User: The target is the transcriptional regulator MraZ from Acetobacteraceae: MTQFLGTHKGKLDKKGRISVPAQFRAVLEALGTADIVLFPSFRHPCIEAWPAPAFAALSAGHTRLDVFSDASDNLAAALFATAHPARPDGEGRLVLPEDLVAEAGLSEAVSFIGANQCFQIWDTERALAHIRDARARARDFRLTLPSPGRSDGEAR

The starting binder is a nanobody, numbered sequentially along its chain: QVQLQESGGGLVQAGGSLRLSCTASGRTDEIAVMGWFRQAPGKDREFVAAINWITGYTDNAGSVKGRFTISRDNAKNTVYLQMNSLKPEDTAVYYCAASTNYLLGVREAYPYWGQGTQVTVSS

Folding the sequences together gives this model.
Amino acid sequence: MTQFLGTHKGKLDKKGRISVPAQFRAVLEALGTADIVLFPSFRHPCIEAWPAPAFAALSAGHTRLDVFSDASDNLAAALFATAHPARPDGEGRLVLPEDLVAEAGLSEAVSFIGANQCFQIWDTERALAHIRDARARARDFRLTLPSPGRSDGEAR
Amino acid sequence: QVQLQESGGGLVQAGGSLRLSCTASGRTDEIAVMGWFRQAPGKDREFVAAINWITGYTDNAGSVKGRFTISRDNAKNTVYLQMNSLKPEDTAVYYCAASTNYLLGVREAYPYWGQGTQVTVSS
């Protein structure tokens, strides 16, 4: 499996370490990498955790959008300045930088939310509230996924 | 859709203190960050301090470290900037800013701005 799926509870110890869920370690292994990039989410009070190849693809797409835009350059600089390369140890533990823990407001109880190509590390109470709110909004807007097997751009 | 009202600016002697306030109104439920920027004559607007509205995490520019403290009162939708040990170099128009994104020190990430309040520090 090459997608990060589901919500998993965990703990942040006093040394700033978390255990990456076994399901997510299996995804990293299937992707052929142990390297992760951590950064503070721009959209949520959480830590983003991206496999290094996925982060490279994300950042390459950003830098191609408008290389002459001051706003694009400043946002790209902010992302790279806050990004922390990391790798789970042999026991699957990851050390979270103290500033990221503080910025995301993490305490002892943390949760890992799969977000397809990446996962997020949240305070558990905020994660539960976020998931409930997201499910409520999806019902209100009747969201659907694209049909499998149909090519984008519909042959022309 | 967010309006910001600053107060507390003025004239102060070097070494003195001021406290700036900024109250947000309108659609405040989506505010993720509030902060302060300043602009001296002939200079670009520069970051001073910001606070994550949800977690309380703060970030300060190096030029004001140890002297300025940002804080919040979520019940009043108000952010404060306590400015101590003021220097003539701190003379500027101070702007309150708010964002729905969690980018604390990036000016371009702030869509909402106050009108600004003048702080003048005399020798």

Where does it sit?

Advisor: The target site includes a loop from S41 to P45, the strand before it, and helical residues around N74, A78 and E103. The nanobody meets it with CDR2 and CDR3. All complexes here are modeled, so every binding outcome is a prediction, not a measurement.

User: What does L103F+L104I do? In CDR3, L103 rests on target F42, and L104 grazes target E103.

Advisor: This pair is expected to hurt badly. The mutant has no reliable pose, and neither mutation can be blamed individually. The starting design remains the parent sequence.

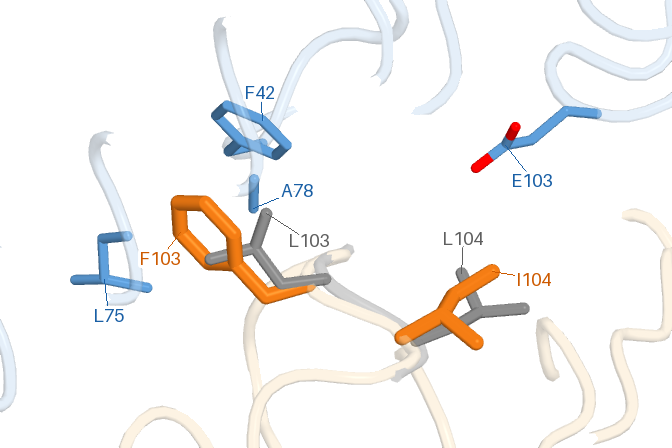
L103F+L104I near target F42, L75, A78 and E103, with old side chains gray, new ones orange and target residues blue. The close-ups each come from a single predicted structure, whose polar contacts are dashed; the text goes by what most predictions agree on, which may be fewer bonds.

User: And Y57D? This CDR2 tyrosine lies against target A102 and E103.

Advisor: Predicted affinity is far lower, with no dependable pose. Aspartate probably fails to replace the ring's broad packing surface, and it brings negative charge near the target's glutamate.

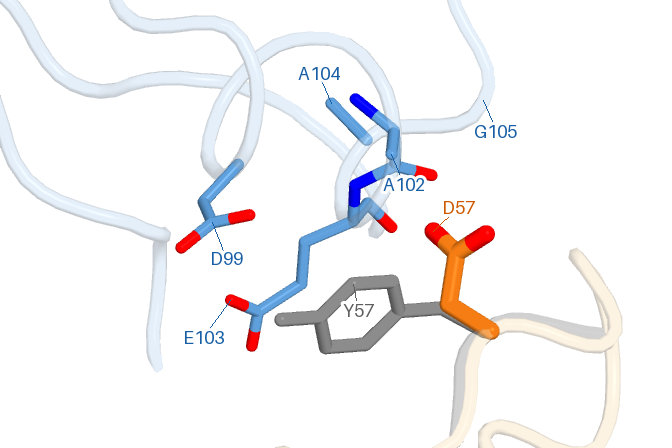
Y57D overlaid on the parent pose, with target D99, A102, E103, A104 and G105.

User: What about N101I, at a CDR3 asparagine that only brushes target F42?

Advisor: It is predicted to be harmless, but no real gain. I101 packs against F42 and binder L103 picks up target A78, yet these contacts bring no clear benefit. The parent sequence stays.

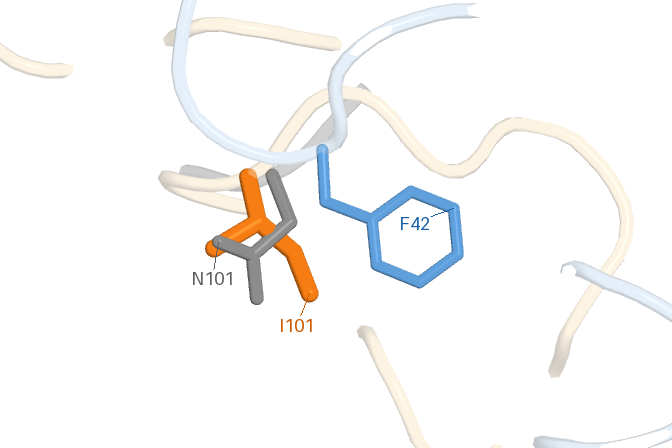
N101I beside target F42.

User: How does L104Y+V106I fare? L104 grazes target E103, and V106, also in CDR3, lightly touches target L75 and A78.

Advisor: The pair is computed to be favorable and becomes the parent sequence. Y104 packs against E103 and hydrogen-bonds to it, while I106 meets target N74, where binder E108 loses its packing. Longer reach may help at both positions, though this mutant cannot divide the credit.

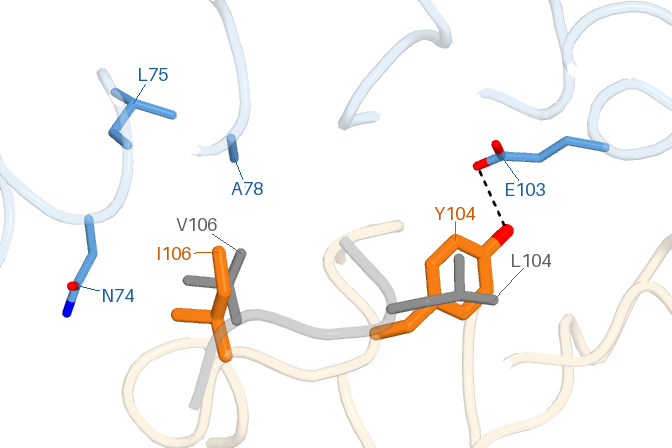
L104Y+V106I with target N74, L75, A78 and E103.

User: What about Y57R+Y102F? Y57 covers target A102 and E103. Y102, in CDR3, lies along target F42, R43, H44 and P45, with a backbone-to-backbone hydrogen bond to F42.

Advisor: Together they are predicted to be very damaging, and no convincing pose emerges. Losing the ring at 57, the hydroxyl at 102, or both could be responsible.

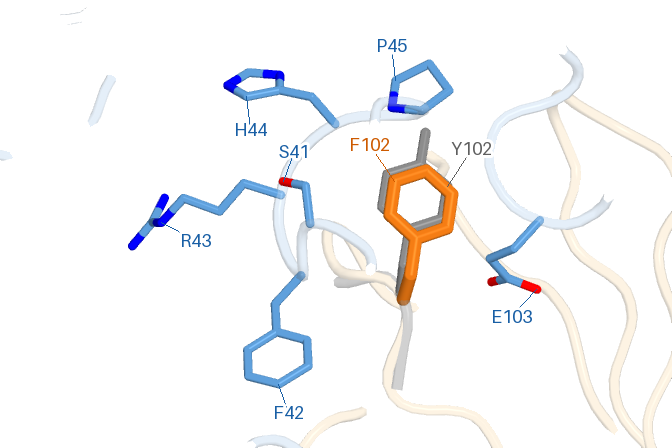
Y102F with target S41, F42, R43, H44, P45 and E103.

User: And Y57A alone, at that same contact with target A102 and E103?

Advisor: It is computed to be strongly unfavorable, again without a trustworthy pose. Alanine adds no charge, so the loss of tyrosine's packing is the likeliest explanation it shares with aspartate.

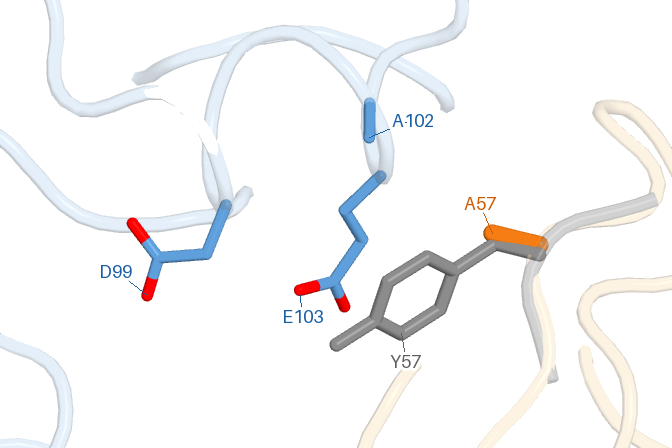
Y57A with target D99, A102 and E103.

User: What does N101I do in the current parent sequence, where N101 skims target F42 and R43?

Advisor: Here it is expected to help, and it is carried forward. I101 makes only light contact with F42, so the contacts do not explain the gain. A mutation's effect can evidently depend on its neighbors.

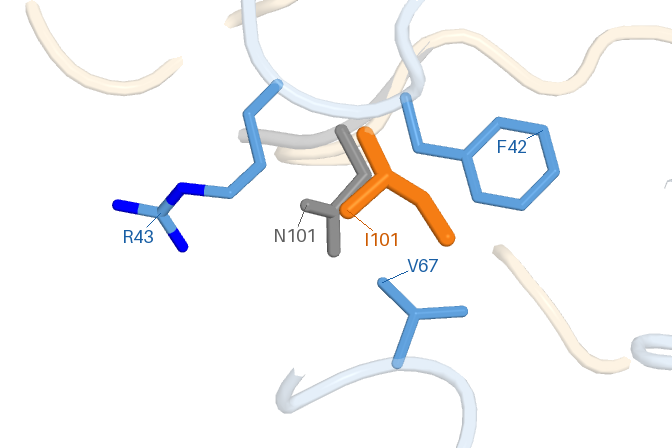
N101I with target F42, R43 and V67.

User: What about the reversion Y104L? Y104 packs on target E103 and hydrogen-bonds to it.

Advisor: Predicted affinity is much lower. Leucine hardly reaches E103 and has no hydroxyl to offer its carboxylate. This isolates position 104 and suggests that tyrosine contributed to the earlier pair's gain.

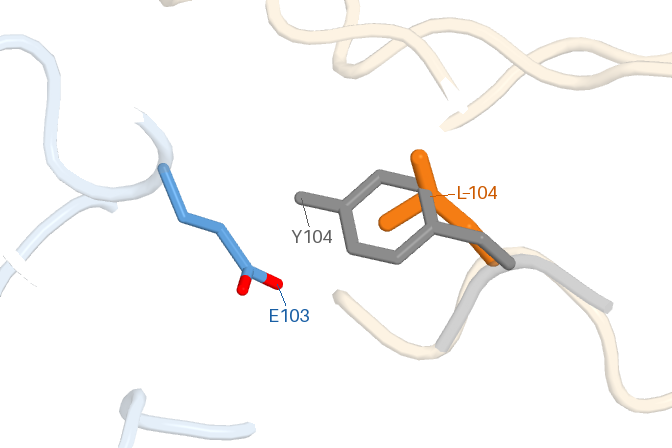
Y104L beside target E103.

User: And L103R, replacing the leucine that rests on target F42?

Advisor: It is predicted to be advantageous and joins the parent sequence. R103 keeps the F42 contact and adds a hydrogen bond to the backbone of target P40, while binder E108 packs on target A71. Arginine probably suits this spot because its long stem can pack while its tip donates hydrogen bonds to backbone carbonyls.

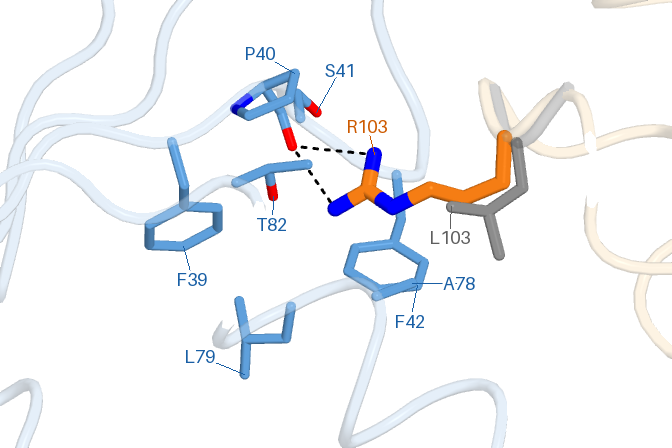
L103R with target F39, P40, S41, F42, A78, L79 and T82.

User: How about Y102W+E108N? Y102 lines the target's F42 to P45 stretch and bonds to its backbone. E108, in CDR3, touches target A71 and hydrogen-bonds to target N74.

Advisor: This mutant is expected to hurt severely, and its placement is uncertain. Tryptophan may crowd the loop, or the shorter asparagine may miss N74, but the two effects cannot be separated.

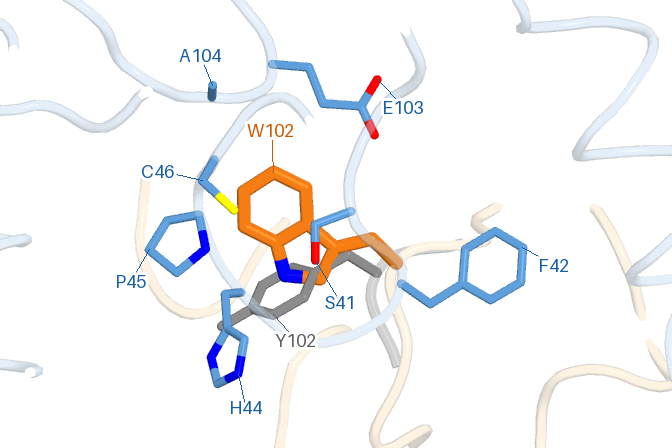
Y102W with target S41, F42, H44, P45, C46, E103 and A104.

User: What does A109L do? This CDR3 alanine just grazes target L75.

Advisor: It is predicted to be helpful, giving a new parent sequence. L109 itself only brushes target A78, and binder E108 loses its contact with A71. However, binder R103 now packs on target P40 and A78 and gains a hydrogen bond to the A78 backbone. The benefit may be indirect, with leucine settling CDR3 into a better fit.

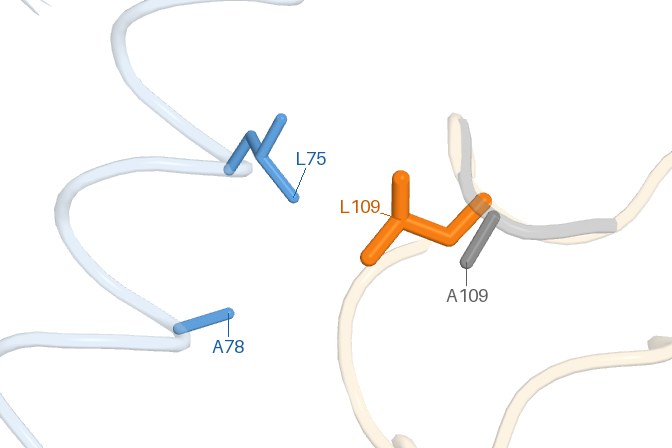
A109L with target L75 and A78.

User: And I101D? In this parent sequence, I101 packs against target F42.

Advisor: It is computed to be highly unfavorable. D101 only skims F42 and R43, and binder R103 loses both backbone hydrogen bonds and its packing on P40. A carboxylate is a poor partner for a phenyl ring, and it may also unsettle the nearby arginine.

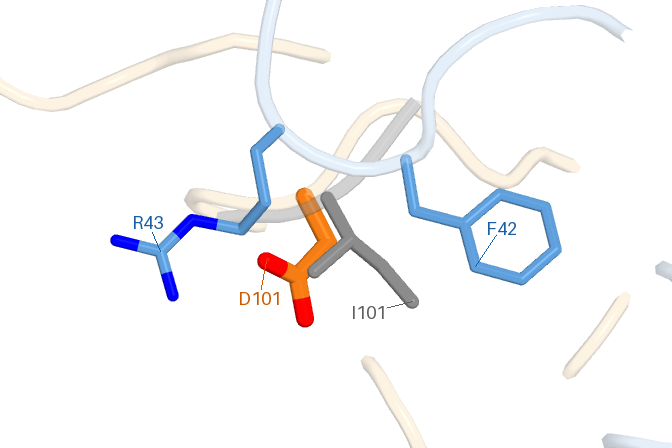
I101D with target F42 and R43.

User: What about R103Y? R103 touches target P40, F42 and A78, and hydrogen-bonds to the backbones of P40 and A78.

Advisor: Predicted affinity is far lower. Y103 retains only the packing on A78, and binder I106 loses its own contact with that residue. A rigid ring probably cannot reach both backbone sites as arginine does.

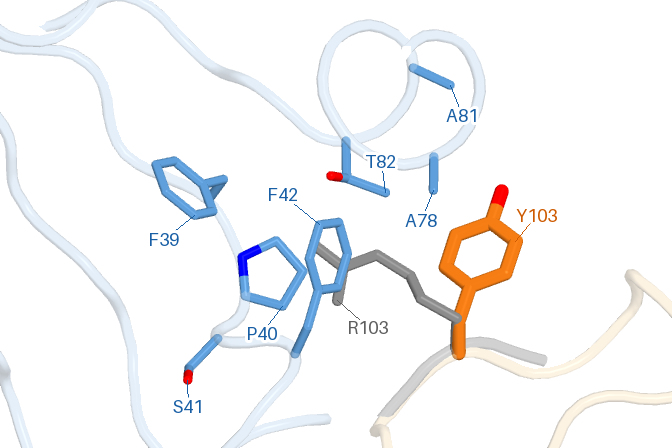
R103Y with target F39, P40, S41, F42, A78, A81 and T82.

User: And R103M, exchanging the same arginine for a flexible, nonpolar side chain?

Advisor: That is predicted to be very damaging too. M103 packs on target F42 and A78 but forms neither hydrogen bond, and binder I106 again loses A78. Flexibility and packing seem insufficient without arginine's donor groups.

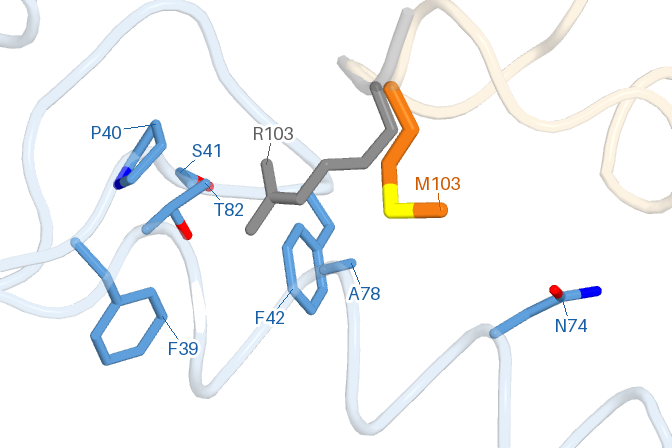
R103M with target F39, P40, S41, F42, N74, A78 and T82.

User: How does I101T+R103H fare? Both old residues touch target F42, and R103 also bridges target P40 and A78.

Advisor: The pair is expected to hurt. T101 makes only faint contact with F42, and H103 holds no consistent contact with the target. Histidine may be too short, though threonine could share the blame.

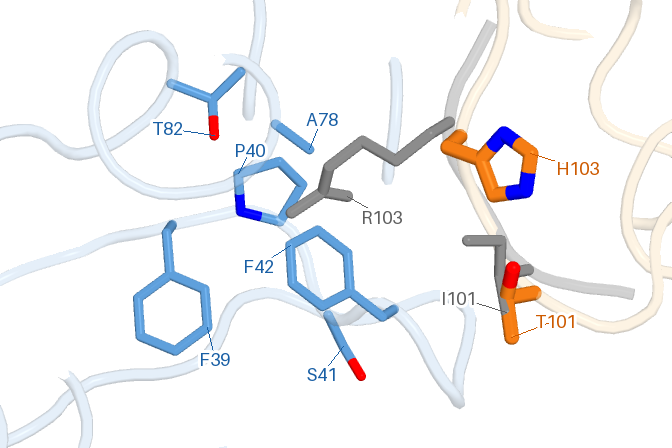
I101T+R103H with target F39, P40, S41, F42, A78 and T82.

User: And I101V, trimming the isoleucine that lies against target F42?

Advisor: It is predicted to be tolerated, with essentially no change. V101 still packs on F42, so a smaller branched, nonpolar side chain appears sufficient. The parent sequence keeps isoleucine.

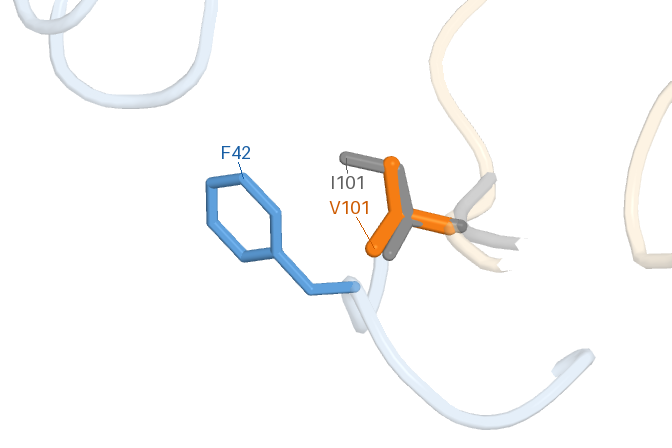
I101V beside target F42.

User: Which design comes out best overall?

Advisor: The one carrying N101I+L103R+L104Y+V106I+A109L. Its predicted affinity is far higher than the starting design's, and its interface is modeled with confidence.

Its sequence is: QVQLQESGGGLVQAGGSLRLSCTASGRTDEIAVMGWFRQAPGKDREFVAAINWITGYTDNAGSVKGRFTISRDNAKNTVYLQMNSLKPEDTAVYYCAASTIYRYGIRELYPYWGQGTQVTVSS

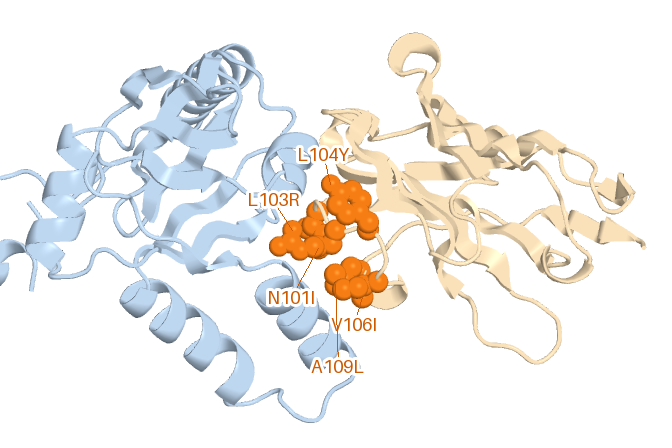
The final complex, with the target pale blue, the binder pale orange and side chains that differ from the start as orange spheres.

User: What does this target want from a binder?

Advisor: The predictions favor nonpolar packing around target F42, combined with well-placed hydrogen bonds. In the binder's CDR3, that means isoleucine or valine at 101, tyrosine at 102 along the loop, and arginine at 103 to reach the backbones of target P40 and A78. Leucine at 109 seems to support this arrangement. I106 covers target N74 and A78, though it is never tested alone.

The other focus is target E103, where the predictions favor tyrosines at binder positions 57 and 104. Binder T55 hydrogen-bonds to the E103 backbone and I54 packs on target P45 and R126, but neither position is varied.

The models argue against small or acidic residues at 57, aspartate at 101, leucine at 104, and tyrosine or methionine in place of R103. Replacing Y102 or E108 also looks risky, although that evidence comes only from paired mutations.